User: What surface does this minibinder cover on its target, a bacterial endonuclease domain-containing protein?

Target sequence: MDAGRIRGTTPNIVAAARQLRQNLTPAEKILWEALKKRQLKGWKFRIQPPIESFIVDFYCPEYRLVIELDGGIHDRQVEYDAARTEKLNQLGYRVIRFRNREVMTNLSRVLQQISHTIEN

Starting binder: SSERRRDQRLLARLQRKALGTWNQLVEVWERMAAAEPPSRADQAEFIRLARRYVSYTLQIFRVQERLARQQ

A model of the two together, with the target as the first chain:
């Protein structure tokens, strides 16, 4: 199944999004704990929402900002990620990516980069 | 200024606390990765430590933002 091509608001994409949220990685849990409840400068984030035909890791609606956590050295989807990013950019979304290791070992810098992206 | 020096000392203290919490988090994570399945106690401890780690990192972020504005 090609998760990056799940469409819209159909029952299938809603069910897929719900299952992904139940199985968060440690990096996803840590970043969500920092972003939830408007803790980062009052900004509202959603975790793993369906956006267009994709399910993204985190999303800030006010700034149309998509945040993606990459799986690191086992990322066999580099070309797919580039095409995905280009499509989201064409639709008016900004996309930033972090490696899981960055989130795990330097969360304050990840938060600084998110803040800088939103404010610049 | 005295305000900037106070913030620099606070930042150093928070960074030490975050590192200590991070070391504890890694220990729990390694126990969980070795178990099938991870114990409920370790899962609860991971969440507790993750929340503490995040609390320190948010405070670090705020102090760093304040220091950047003081330039």

Reply: It covers two largely helical stretches, target Pro26 to Lys41 and Met104 to Ser115, mostly with its second helix. All structures and binding changes here are computed predictions, not laboratory measurements. Each trial makes swaps in the parent sequence, the best binder so far, and is compared with it.

User: Quick sanity check on L58E: gain, loss, or wash?

Reply: A predicted loss. Binder Leu58, on the second helix, rests against target Gln39. With glutamate the binder has no reliable placement, perhaps because a charge is poorly accommodated there.

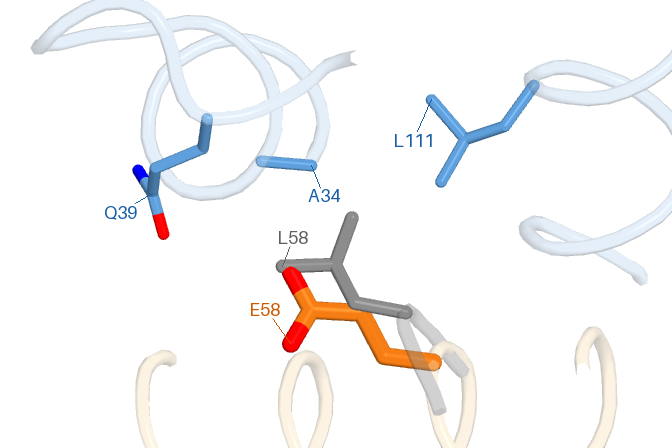
L58E near target Ala34, Gln39 and Leu111, with the old side chain gray, the new one orange and target residues blue. Each close-up shows one of several predicted models, with close polar atoms joined by dashes; the text follows the consensus of the predictions, so the two can differ.

User: Does W22H reduce binding to the target?

Reply: No, predicted binding increases greatly. On the first helix, binder Trp22 lies against target Met104 and Thr105. The smaller histidine keeps the Thr105 contact and hydrogen-bonds to the Met104 backbone, which may anchor the helix more precisely. W22H joins the parent sequence.

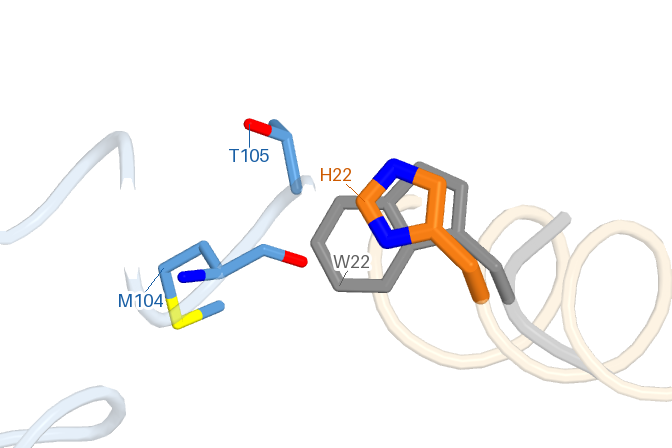
W22H beside target Met104 and Thr105.

User: How would binding shift if the binder took on H22W/L58R/F61R?

Reply: It would likely weaken sharply, and no dependable pose emerges. This undoes the histidine swap and puts charges at binder Leu58 and Phe61, whose ring otherwise nestles among target Leu40, Lys41, Leu111, Gln112 and Ser115. No single swap can take the blame.

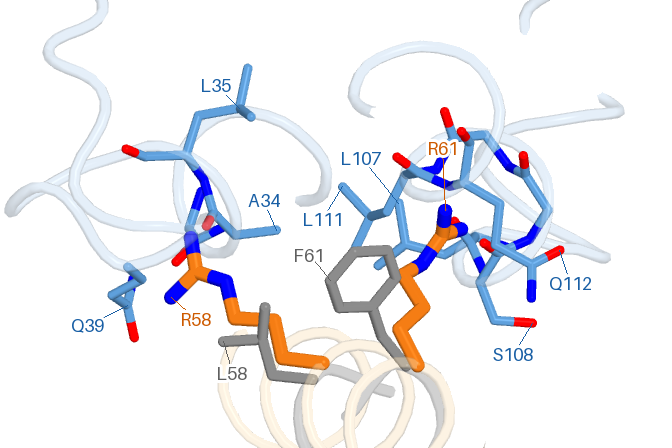
L58R/F61R laid onto the earlier pose, near target Gln39, Leu111 and Gln112.

User: Is the L58Q variant predicted to be the better binder here?

Reply: No, predicted far worse. Leucine's contact with target Gln39 again gives way to an uncertain pose. Glutamine is neutral, so charge alone cannot explain the trouble at this position.

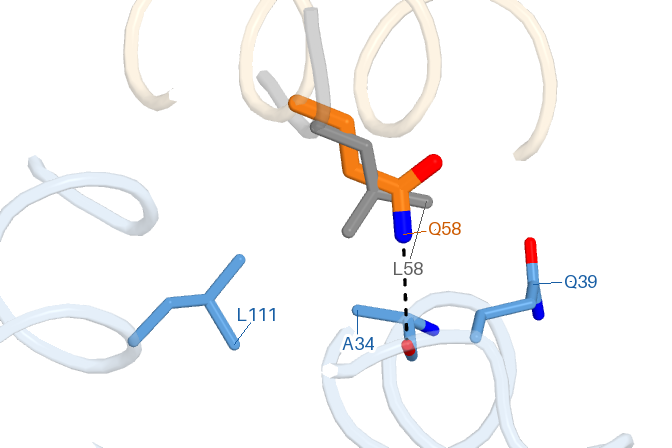
L58Q near target Ala34, Gln39 and Leu111.

User: Estimate whether R51N improves, impairs, or maintains binding.

Reply: Likely impairs. Binder Arg51, on the second helix, forms a salt bridge with target Glu33, despite the like charge of target Lys36 nearby. Short, neutral asparagine hardly reaches Glu33, suggesting the bridge outweighs the repulsion.

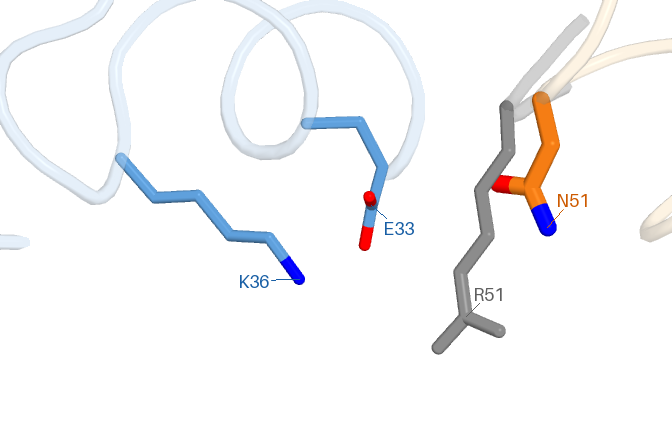
R51N beside target Glu33 and Lys36.

User: Is I60T/F61E/E65W an upgrade?

Reply: No, a large predicted downgrade. Binder Glu61 hydrogen-bonds to target Ser108 and Gln112 but gives up most of the ring's packing. Binder Thr60 and Trp65 make no lasting contact, the salt bridge to target Lys41 disappears, and binder Val54 leaves target Ile30. The new bonds apparently cannot repay these combined losses.

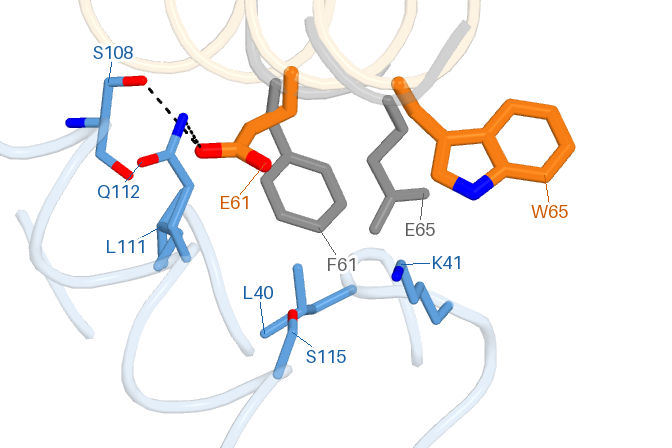
F61E/E65W near target Leu40, Lys41, Ser108 and Gln112.

User: Quick sanity check on R51W: gain, loss, or wash?

Reply: A predicted loss. Tryptophan still leans on target Glu33 but cannot form arginine's salt bridge. Together with asparagine, this suggests the position needs charge as well as reach.

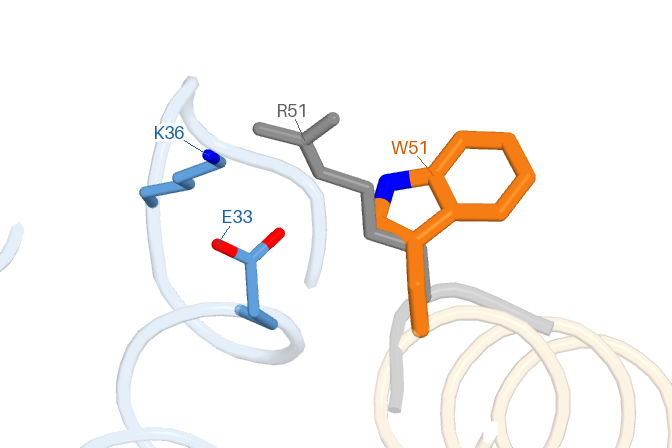
R51W beside target Glu33 and Lys36.

User: Does T57H reduce binding to the target?

Reply: No, modelled binding rises greatly. Midway along the second helix, binder Thr57 touches target Leu107 and Ser108. Histidine keeps both, adds target Asn106, and hydrogen-bonds to Ser108's backbone and side chain. Binder Tyr53 also gains hydrogen bonds to the backbone of target Val103, Thr105 and Asn106, so the two rings may support one polar network. T57H enters the parent sequence.

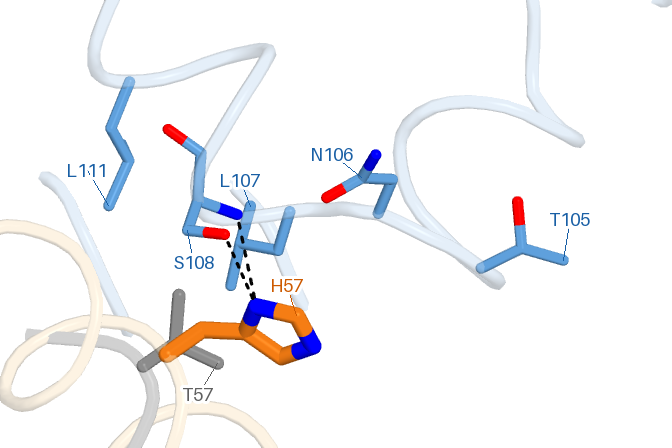
T57H beside target Asn106, Leu107 and Ser108.

User: How would binding shift with I47L?

Reply: It would probably not shift. Binder Ile47 has no stable target contact, and leucine only grazes target Glu33, while binder Arg51 loses its packing there. The parent sequence keeps isoleucine.

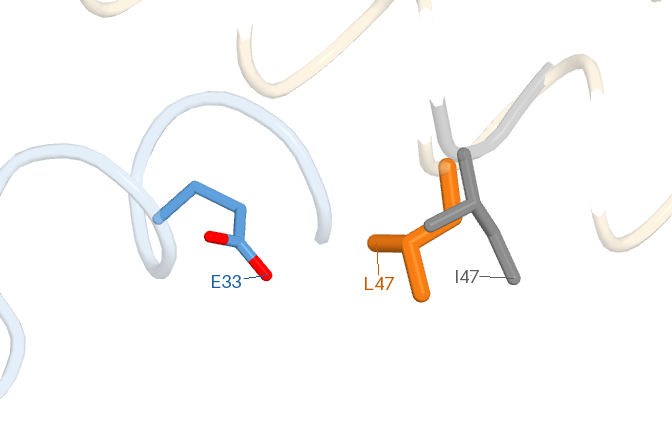
I47L near target Glu33.

User: Is H57N predicted to be the better binder?

Reply: No, predicted comparable, so histidine stays. Asparagine makes fewer contacts, and binder Tyr53 loses its bond to target Val103. However, packing against target Leu107 and Ser108 survives, as does the Ser108 backbone hydrogen bond, which may be what matters most.

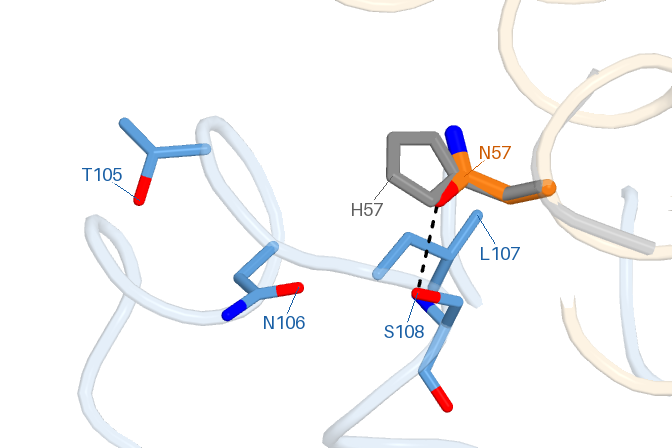
H57N beside target Asn106, Leu107 and Ser108.

User: Estimate whether F46M/Y53L/H57V improves, impairs, or maintains binding.

Reply: Likely impairs, and severely. Binder Met46 still meets target Pro26, but binder Leu53 loses tyrosine's packing and its backbone bonds along target Val103 to Leu107. Binder Val57 touches target Ser108 without hydrogen bonding, and neighbouring packing thins. Dismantling the polar network is a plausible cause, though no swap is isolated.

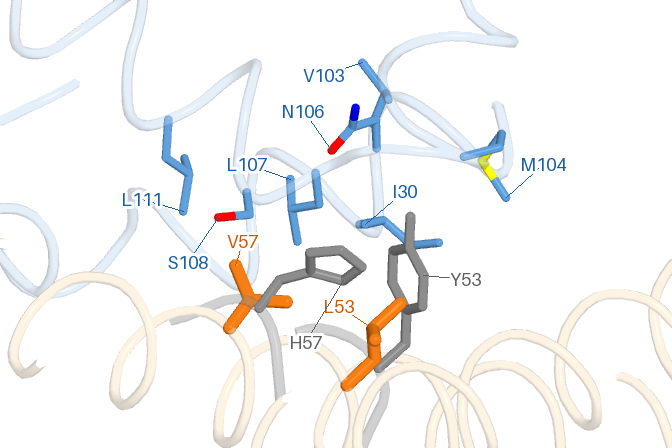
Y53L/H57V near target Ile30, Met104, Leu107 and Ser108.

User: Is H22Y/Y53F/Q64N an upgrade?

Reply: No, more of a predicted sidegrade, and it is not kept. All three positions lose their hydrogen bonds, including binder Gln64's to target Gln112. Yet binder Tyr22 lies against target Met104 and Thr105, and binder Phe53 against target Ile30 and Leu107. Aromatic packing may therefore matter more at position 53 than the hydroxyl.

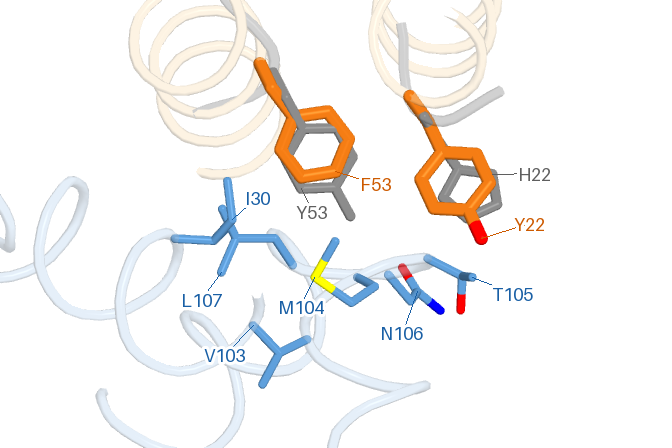
H22Y/Y53F near target Ile30, Met104, Thr105 and Leu107.

User: Quick sanity check on E27P/W29V/Q64H: gain, loss, or wash?

Reply: A predicted gain. On the binder's first helix, position 27 still has no steady target contact, and Val29 touches target Pro26 as tryptophan does. Binder His64 trades a hydrogen bond for packing against target Gln112, and binder Ala50 now meets target Ile30. These contacts do not clearly explain the gain, and proline usually strains helices. All three swaps pass into the parent sequence.

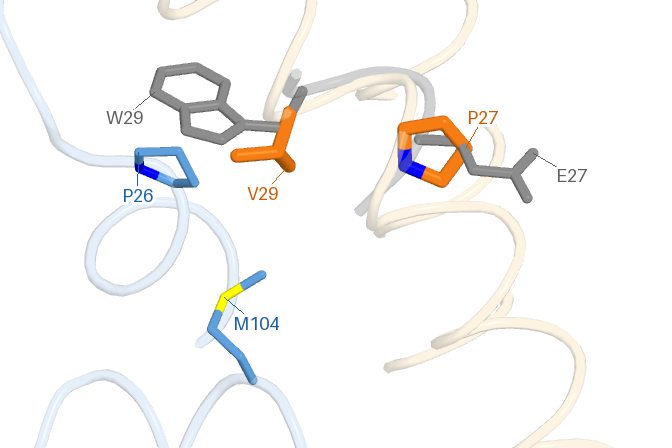
E27P/W29V with target Pro26 and Met104.

User: Does L58S reduce binding to the target?

Reply: No, predicted binding holds, though leucine stays. Binder Leu58 now contacts target Gln39 and Leu111, while serine only brushes Leu111. Perhaps a small polar group fits where longer ones do not, or the improved parent sequence is more forgiving.

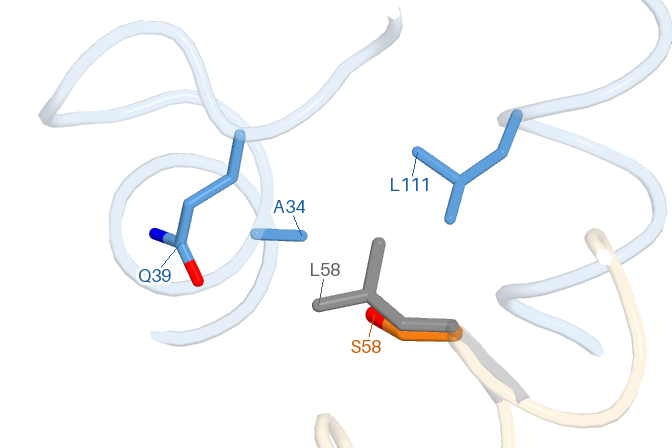
L58S near target Ala34, Gln39 and Leu111.

User: How would binding shift if the binder took on F61L?

Reply: It would probably not shift. Of phenylalanine's partners, leucine keeps only target Gln112, and binder Tyr53 and His64 each shed a contact. The contacts do not explain this tolerance, although leucine is still hydrophobic. Phenylalanine remains.

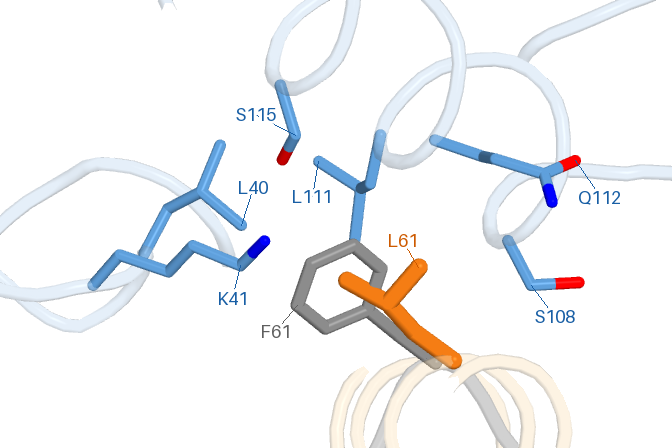
F61L near target Leu40, Leu111 and Gln112.

User: Is the Y53L/H64R/E65F variant predicted to be the better binder?

Reply: No, predicted worse. Binder Leu53 loses the backbone bonds and only skims target Ile30 and Met104, while binder Phe65 forfeits the salt bridge to target Lys41. Binder Arg64 hydrogen-bonds to target Ser108 and Gln112 but approaches the like charge of target Arg109. Any of these swaps could contribute.

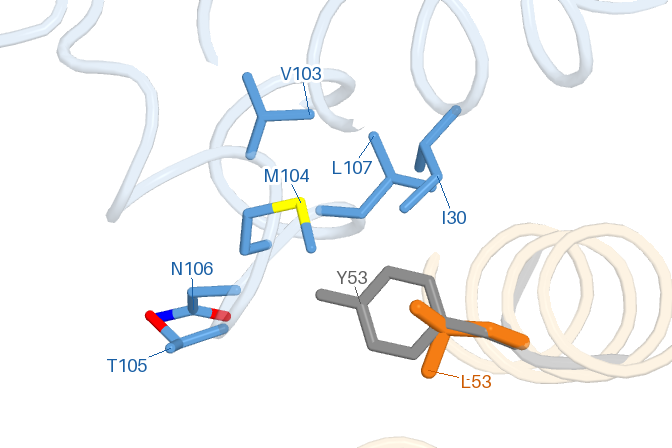
Y53L near target Ile30, Met104 and Leu107.

User: Estimate whether A50Y improves, impairs, or maintains binding.

Reply: Likely impairs. Binder Ala50 sits against target Ile30, and tyrosine extends to target Lys29 and Glu33 too. But binder Arg51 loses its salt bridge to Glu33, and binder Arg69 nears the positive target Lys41. The bulky ring appears to displace a more valuable interaction.

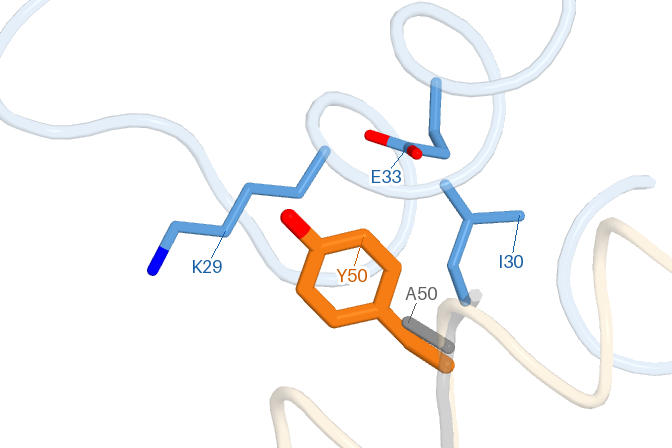
A50Y beside target Lys29, Ile30 and Glu33.

User: Which design ranks best overall?

Reply: The one carrying W22H/E27P/W29V/T57H/Q64H, predicted to bind far better than the start, with a confidently modelled interface.

Final binder: SSERRRDQRLLARLQRKALGTHNQLVPVVERMAAAEPPSRADQAEFIRLARRYVSYHLQIFRVHERLARQQ

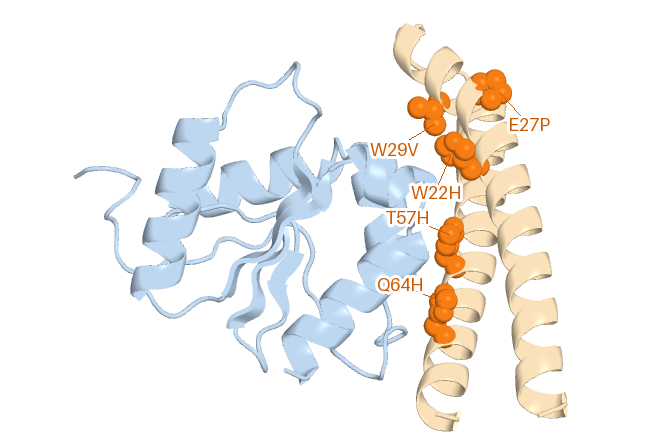
The final complex, target pale blue and binder pale orange, with side chains that differ from the start as orange spheres.

User: What does this target want from a binder?

Reply: The predictions favor hydrogen bonds to the target's backbone around Met104 to Ser108, from histidine at binder position 22 and histidine or asparagine at 57. They also favor an aromatic ring at binder position 53 and a hydrophobic residue at 61, though that evidence rests partly on combined swaps. Binder Arg51 is best left paired with target Glu33, with a small neighbour at position 50. Binder Glu65's bridge to target Lys41 may help, but is never tested alone.

The predictions argue against glutamate or glutamine at binder position 58, bulk at 50 and loss of the positive charge at 51, and, less certainly, against leucine at 53 or a charge at 61.